The target is the DUF6924 domain-containing protein from Mycolicibacterium arabiense.

Target sequence: MAIRADADYRKGDGDMGVQLGSRNFDLPLEDSLLIRLDFTDDEAWRAVCQAVQKPTPDDGFVGFFDFVDERALDGTDVDELIALLPDETFYVADSRTTSDPELSILVVGYAAEDDSEEAALVPSSFRVIPSAAWMPENNLRIGNMDFEEFLDSVDEDGVLRGVD

Starting minibinder: MPVFYFFILSYLRRLGIPREEFLEILKAILERQRKKAPEMAGEFERVVAELERLARNDALSNEEVYRRSLEVVRDIQRRSRRFRRRRRR

Modelled complex:
């Protein structure tokens, strides 16, 4: 399988599509993509996918993920994915995810460059443990929270484990 | 960050929210985002009108209304991010 992208797949802002390996997705994405980029440990990948689907115990909150497990994406650079998925937030299980006891995944999106209300947006990222992934997924996808609000909530090691 | 903001999409997808409450939540989100891209006010206004049209469509199930409404909101958010990414300094 080959990586293919068609950012201008359809004429019009709401009709663009992208191909990742054998998978095709309309843009804007319906469910958030969790994209596998490290294929050295199938058990770690399965554990990540299971963990992000687990609802919170008391309130049943869960992220809505579409899992992209395409061998052709092995070792793809995240900057390449940013170019293929412009103006989208997405999630990455990379080699750090595989080796991390907490299985932290990378959250990729766009953050305000400064504190002004008219600030330009630039690509940005942070890590989140799977049990907390519902927070950015639910809120970033519809604009209920901004990316920089999560950047302000990560622990000292850059990993979001929760707020409060 | 308020607890309400952390679970909003999960509630919307679980379909326990009446259409009127759902619509008011989305309008508040869109107003907050409109302020960050006032040049796109007409586009945000058209999205609100579409959300109202969907909410009035009794032929659609609540689940379908919520699904289509979220699709429309994600679309304007993506367009807004594109506009703000290209904004000059």
């Amino acid at each position: 399988m080959a990586i293919r992208a068609d950012a201008d797949y359809r004429k019009g802002d709401g009709d663009m599509g992208v191909q990742l390996g054998s998978r095709n997705f309309d843009l804007p994405l319906e469910d958030s993509l969790l994209i596998r980029l490290d294929f050295t440990d199938d058990e770690a990948w399965r554990a990540v996918c299971q963990a992000v689907q687990k609802p919170t115990p008391d309130d049943g909150f869960v992220g809505f993920f579409d899992f992209v497990d395409e061998r052709a994406l092995d070792g793809t650079d995240v900057d390449e994915l940013i170019a293929l998925l412009p103006d989208e937030t997405f999630y990455v299980a990379d080699s750090r995810t595989t080796s991390d006891p907490e299985l932290s995944i990378l959250v990729v999106g766009y953050a305000a460059e400064d504190d002004s209300e008219e600030a330009a947006l630039v690509p940005s990222s942070f890590r989140v443990i799977p049990s907390a992934a519902w927070m950015p997924e639910n809120n970033l996808r519809i604009g209920n929270m901004d990316f920089e609000e999560f950047l302000d909530s990560v622990d000292e090691d850059g990993v979001l484990r929760g707020v409060d | 960050m308020p607890v309400f903001y952390f679970f909003i999409l999960s509630y919307l997808r679980r379909l326990g929210i009446p259409r009127e409450e759902f619509l008011e939540i989305l309008k508040a989100i869109l107003e907050r985002q409109r302020k960050k891209a006032p040049e796109m006010a007409g586009e945000f206004e058209r999205v609100v009108a579409e959300l109202e049209r969907l909410a009035r469509n009794d032929a659609l199930s609540n689940e379908e209304v919520y699904r289509r409404s979220l699709e429309v909101v994600r679309d304007i958010q993506r367009r807004s991010r594109r506009f703000r990414r290209r904004r000059r300094r």

All structures and binding effects here were predicted by computer, and none was measured experimentally.

## Step 1: Positions 71, 74 and 76

The binder received arginine in place of Glu71, alanine in place of Arg74 and leucine in place of Ile76. Only Arg74 had steady contacts, hydrogen-bonding to the target's Leu29 backbone and lying against its Glu30 and Arg141.

The combination was expected to help and became the reference, the design on which the next step was built. Ala74 still touched the target's Arg141, and Arg71 reached its Pro28. Relieving repulsion between neighboring arginines may have contributed, though no substitution was tested alone.

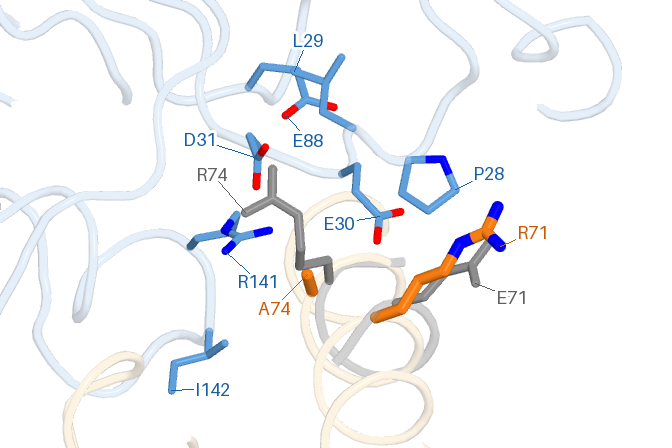
Ala74 and Arg71 near the target's Pro28, Glu30 and Arg141, with old side chains gray, new ones orange and target residues blue. Dashes in these pictures mark polar contacts in a single prediction; the text counts only contacts that most of the models share.

## Step 2: Positions 8, 13 and 73

Methionine went in place of Ile8, alanine in place of Arg13 and glutamate in place of Val73. The old residues had, respectively, grazed the target's Asn138 and Asn139, rested on Phe64 and touched Ile142.

The result was a large predicted loss, with no reliable placement of the binder. Forcing a charge against the target's greasy Ile142 was one plausible cause.

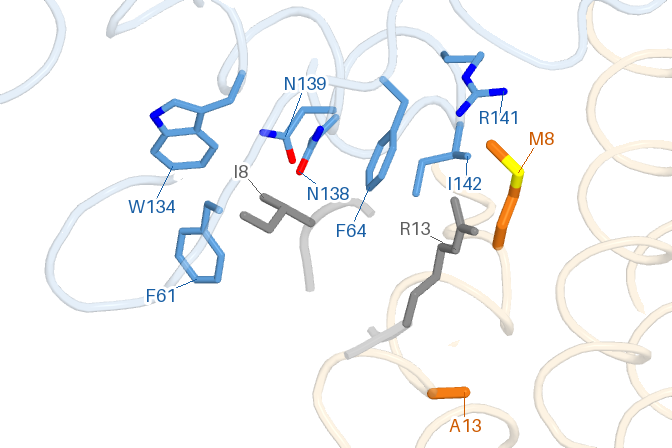
Met8 and Ala13 overlaid on the reference pose, near the target's Phe64, Asn138 and Asn139.

## Step 3: Positions 4, 5, 8 and 71

This step put glycine in place of Phe4, lysine in place of Tyr5, proline in place of Ile8 and leucine in place of Arg71. Phe4 had no lasting partner, Tyr5 and Ile8 only brushed the target, and Arg71 touched its Pro28.

A predicted gain made this the new reference. Pro8 met the target's Phe61, while Leu71 covered its Pro28 and Glu30. The binder's Leu9 gained a backbone hydrogen bond to Asn138, and its Arg67 a salt bridge to Glu30. Proline may have steadied the loop entering the first helix, but the credit belonged to the set.

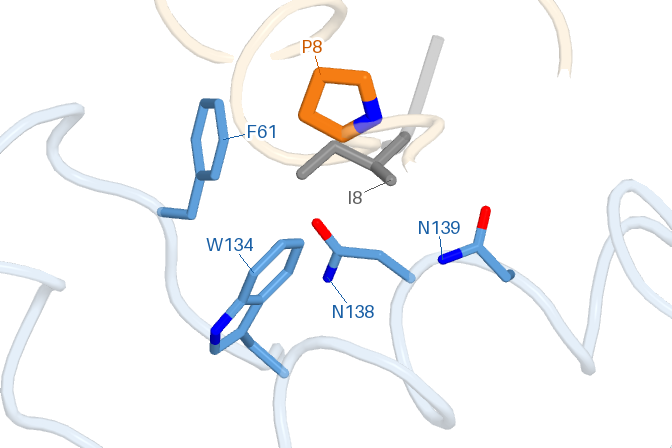
Proline in place of Ile8, beside the target's Phe61, Asn138 and Asn139.

## Step 4: Positions 14, 38, 74 and 84

The substitutions were tyrosine in place of Arg14, glutamate in place of Pro38, glutamine in place of Ala74 and valine in place of Arg84. Arg14 had hydrogen-bonded to the target's Gly60, Ala74 had touched Arg141, and Arg84 had paired backbones with Leu121. Pro38 had no steady contact.

Together they were expected to hurt badly, although Gln74 formed hydrogen bonds to the target's Leu29 and Arg141. The bonds to Gly60 and Leu121 vanished, and the binder's Ser10 lost some of its hold on Phe64 and Asn138. Valine fits helices poorly and may have disturbed the backbone pairing.

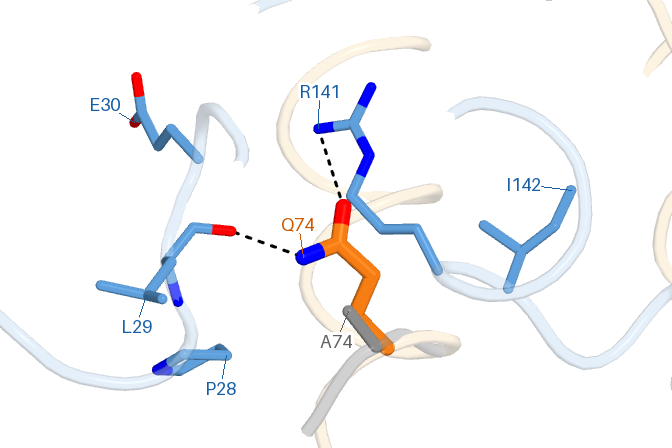
Glutamine in place of Ala74, near the target's Leu29 and Arg141.

## Step 5: Positions 7, 9 and 77

Threonine came in place of Phe7, tyrosine in place of Leu9 and valine in place of Gln77. Phe7 had lain against the target's Ile142 and Asn144, Leu9 against Asn138, and Gln77 against Ile142 and Gly143, with a hydrogen bond to the Ile142 backbone.

Predicted binding held level, so the reference stayed. Tyr9 spread onto the target's Phe64, Arg141 and Ile142, perhaps offsetting the packing lost with Phe7. Val77 kept the packing without the bond.

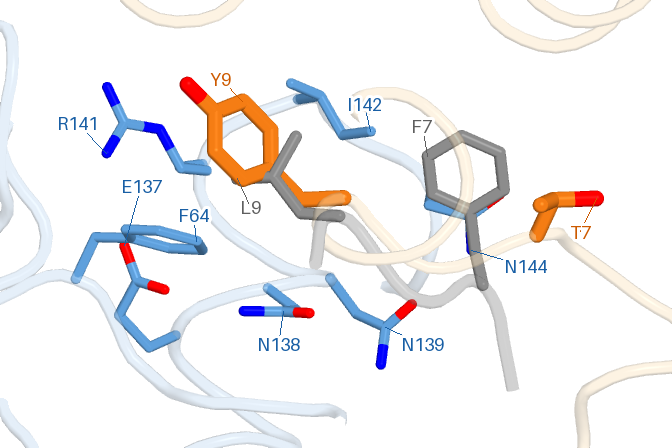
Tyr9 and Thr7 near the target's Phe64, Asn138, Ile142 and Asn144.

## Step 6: Positions 7, 14, 77 and 87

The binder took tyrosine in place of Phe7, glutamine in place of Arg14, phenylalanine in place of Gln77 and isoleucine in place of Arg87. Arg87 had hydrogen-bonded to the backbone of the target's Glu118 and Ala119, and the others to Asn139, Gly60 and Ile142, respectively.

No clear change was predicted, and the variant was set aside. The pose shifted and those bonds disappeared, but Phe77 still covered the target's Ile142 and Gly143, suggesting room for a ring there.

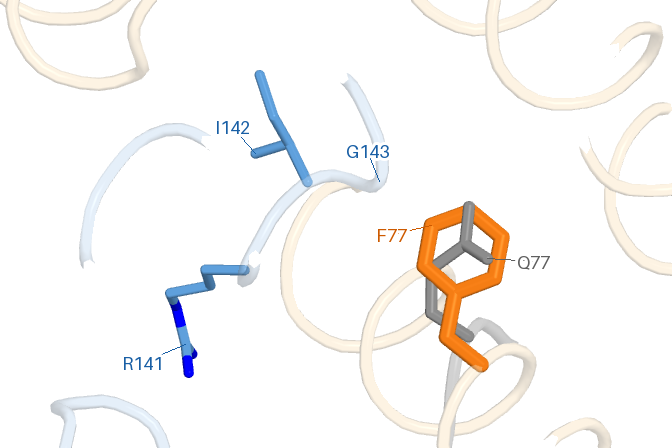
Phenylalanine in place of Gln77, beside the target's Ile142 and Gly143.

## Step 7: Positions 10, 13 and 14

Aspartate went in place of Ser10, glutamate in place of Arg13 and leucine in place of Arg14. Ser10 had hydrogen-bonded to the target's Val62 and Asn138, Arg13 had formed a salt bridge with Asp31, and Arg14 had bonded to Gly60.

The prediction was essentially unchanged, as was the reference. All those bonds were lost, but the binder shifted and its Leu9 found the target's Asn139 and Asn144, which may have compensated.

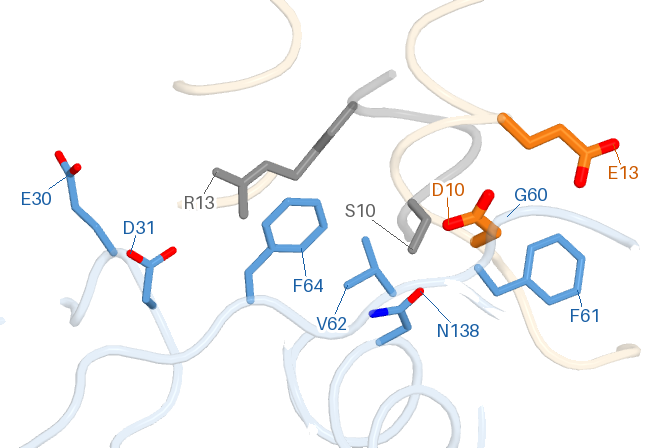
Asp10 and Glu13 near the target's Asp31, Phe61, Val62 and Asn138.

## Step 8: Positions 9, 75 and 81

This variant had isoleucine in place of Leu9, asparagine in place of Asp75 and isoleucine in place of Arg81. Leu9 had touched the target's Asn138, Asp75 its Pro28, and Arg81 its Asp87, Tyr110 and Leu121.

It was expected neither to help nor to hurt, and was dropped. The replacements retained those neighbors, though Ile81 gave up a hydrogen bond to the target's Asp87 backbone. Arginine's nonpolar stem may have mattered more than its charged tip.

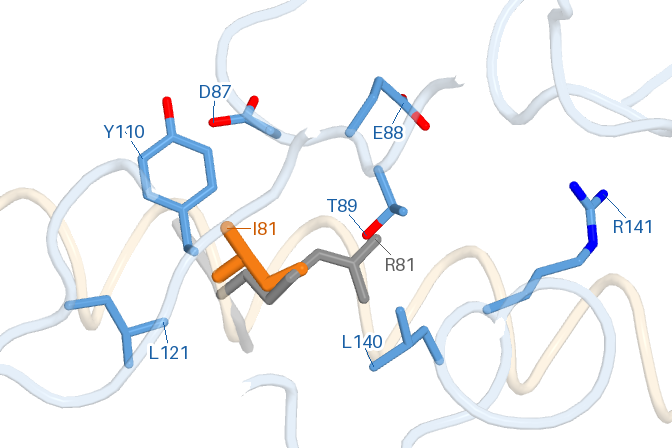
Isoleucine in place of Arg81, among the target's Asp87, Tyr110 and Leu121.

## Step 9: Positions 4, 5, 13 and 77

Proline was tried in place of Gly4, glycine in place of Lys5, leucine in place of Arg13 and isoleucine in place of Gln77. Gly4 and Lys5 had little or no contact, Arg13 met the target's Asp31 and Phe64, and Gln77 its Ile142 and Gly143.

With no predicted gain or loss, the reference stood. Leu13 kept the target's Phe64 and Ile77 kept both partners, so nonpolar contact appeared sufficient, although Gly5 also added a backbone bond to Asn144.

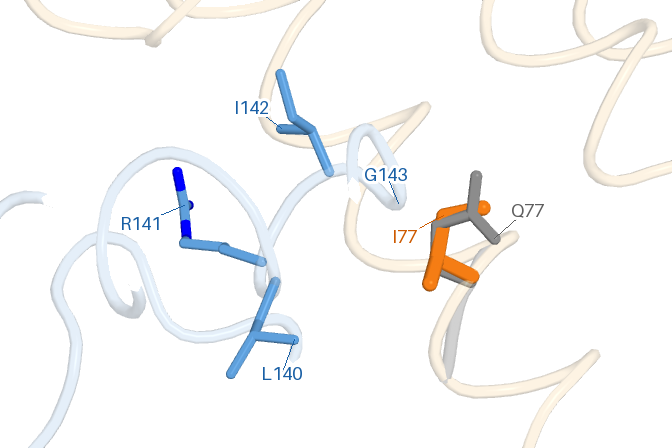
Isoleucine in place of Gln77, next to the target's Ile142 and Gly143.

## Step 10: Positions 9, 13 and 73

Here phenylalanine stood in place of Leu9, leucine in place of Arg13 and threonine in place of Val73. The originals had rested on the target's Asn138, Phe64 and Ile142, respectively.

Predicted binding barely moved, and nothing was kept. Each of those contacts survived, and Phe9 also reached the target's Ile142. Threonine, uncharged and shaped like valine, probably fitted where glutamate had not.

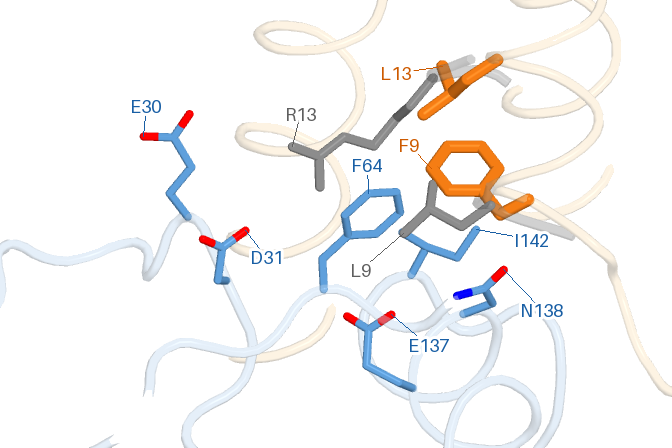
Phe9 and Leu13 near the target's Phe64, Asn138 and Ile142.

## Step 11: Positions 38, 75 and 87

Methionine went in place of Pro38, proline in place of Asp75 and lysine in place of Arg87. Pro38 had no regular partner, Asp75 touched the target's Pro28, and Arg87 bonded to its Glu118 and Ala119.

A large predicted loss followed, leaving no trustworthy pose. Proline cannot donate a backbone hydrogen bond and may have broken the long final helix. However, Pro38 had also been replaced in step 4, so its removal remained a suspect.

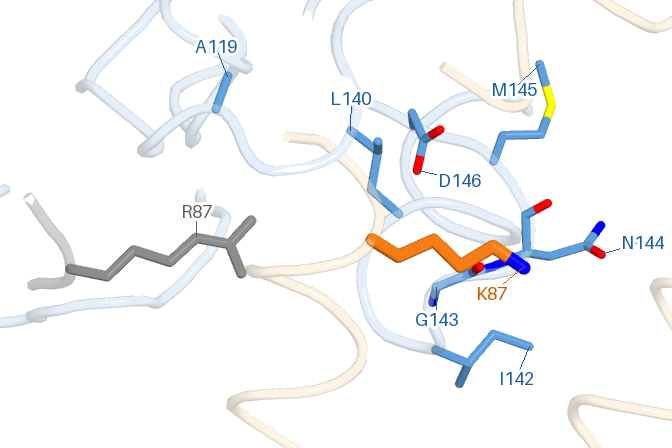
Lysine in place of Arg87, overlaid on the reference pose, with the target's Ala119, Ile142 and Asn144.

## Step 12: Positions 5, 14, 32 and 77

The binder received asparagine in place of Lys5, lysine in place of Arg14 and of Arg32, and isoleucine in place of Gln77. Lys5 had skimmed the target's Met145, while the others hydrogen-bonded to Gly60, Asn144 and Ile142, respectively.

The predicted effect was neutral, and the reference remained. Asn5 bonded to the target's Asn144 and Glu149, possibly balancing the hydrogen bonds lost at the other positions.

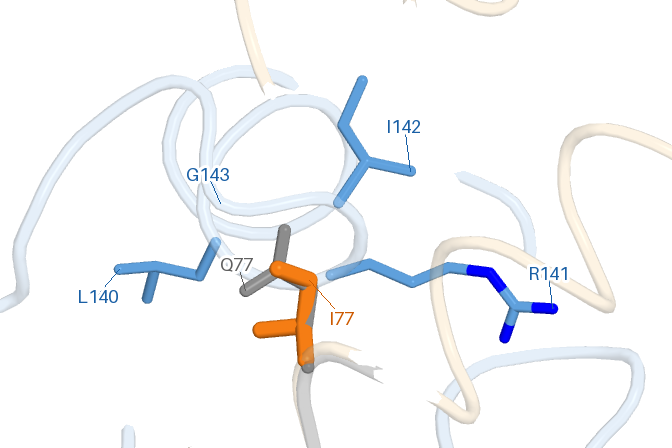
Isoleucine in place of Gln77, with the target's Arg141, Ile142 and Gly143.

## Step 13: Positions 5, 9, 85 and 88

Asparagine came in place of Lys5 and of Arg88, isoleucine in place of Leu9 and lysine in place of Arg85. Lys5 and Arg88 had only glancing contacts, Leu9 met the target's Asn138, and Arg85 its Asp87 and Tyr110.

This too made no predicted difference and was not adopted. Lys85 preserved the salt bridge to the target's Asp87 and hydrogen-bonded to Tyr110, suggesting that either positive side chain served.

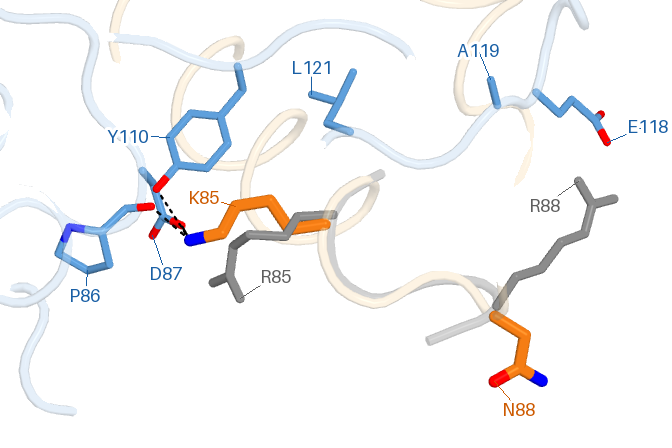
Lys85 and Asn88 near the target's Asp87, Tyr110 and Glu118.

## Step 14: Positions 7, 77 and 84

This step put histidine in place of Phe7, valine in place of Gln77 and methionine in place of Arg84. Phe7 and Gln77 had flanked the target's Ile142, and Arg84 had paired with Leu121.

The variant was predicted to match the reference, which stayed. His7 made only light contact, and Val77 still packed against the target's Ile142. Unlike valine in step 4, helix-friendly Met84 kept the backbone bond to Leu121, so the pairing apparently needed no charge.

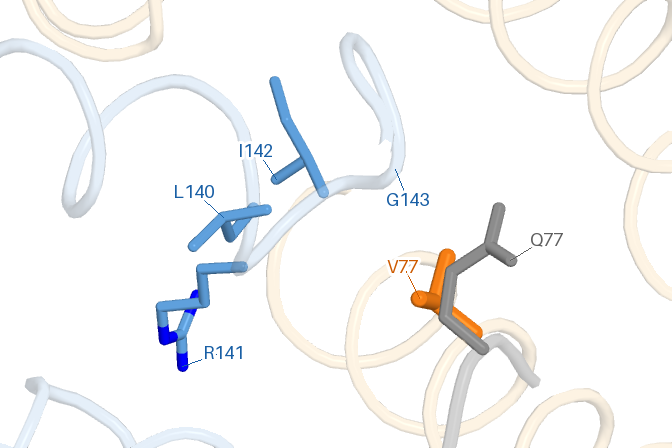
Valine in place of Gln77, beside the target's Ile142 and Gly143.

## Step 15: Positions 5, 6, 9 and 88

Glutamate went in place of Lys5, proline in place of Phe6, serine in place of Leu9 and alanine in place of Arg88. Phe6 had touched the target's Met135 and Leu9 its Asn138, while the others hardly engaged it.

Predicted binding again stayed level, and the substitutions were discarded. Ser9 still touched the target's Asn138 but lost the backbone bond. New contacts from the binder's Pro6, Phe7 and Pro8 may have filled in.

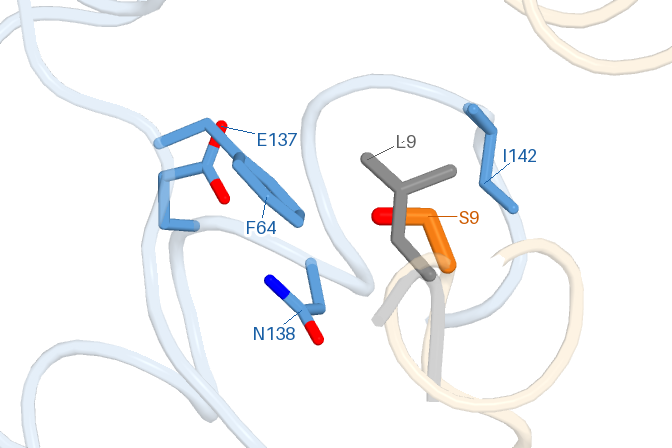
Serine in place of Leu9, near the target's Phe64 and Asn138.

## What the predictions favor

The best design came from step 3, with a large predicted gain over the start. It carried Gly4, Lys5, Pro8, Leu71, Ala74 and Leu76.

Final sequence: MPVGKFFPLSYLRRLGIPREEFLEILKAILERQRKKAPEMAGEFERVVAELERLARNDALSNEEVYRRSLLVVADLQRRSRRFRRRRRR

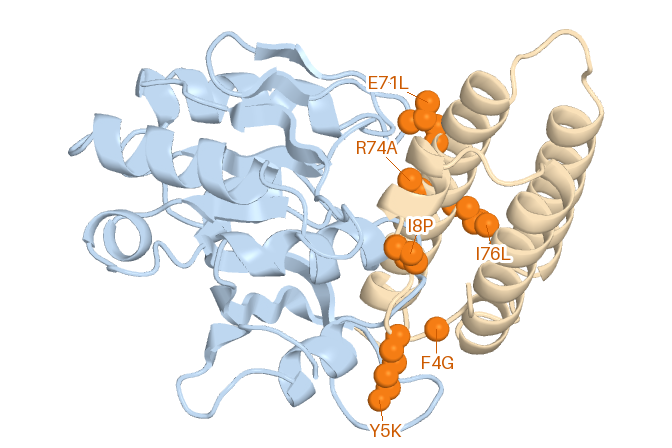
The final complex, with the target pale blue, the binder pale orange and side chains that differ from the start as orange spheres.

The predictions favor surrounding the target's Ile142 to Asn144 stretch with uncharged side chains, supplied here by the binder's Phe7, Ile29, Val73 and Gln77. Position 73 suited valine or threonine, while 77 accepted glutamine or varied hydrophobic residues. Nearby, the binder's Pro8 and Ser10 met the target's Phe61, and positions 9, 13 and 14 were permissive.

Along the final helix, they favor leucine at 71 over the target's Pro28, a small residue at 74 beside its Arg141, nonpolar bulk at 81 and a helix-friendly residue at 84 against its Leu121. Positive side chains at 36, 78 and 85 complemented the target's Asp146, Glu88 and Asp87, though their necessity went untested.

They argue against a negative charge at 73, arginine at 74, proline at 75, valine at 84 and replacing Pro38. Each of these cautions is an inference from substitutions made in groups.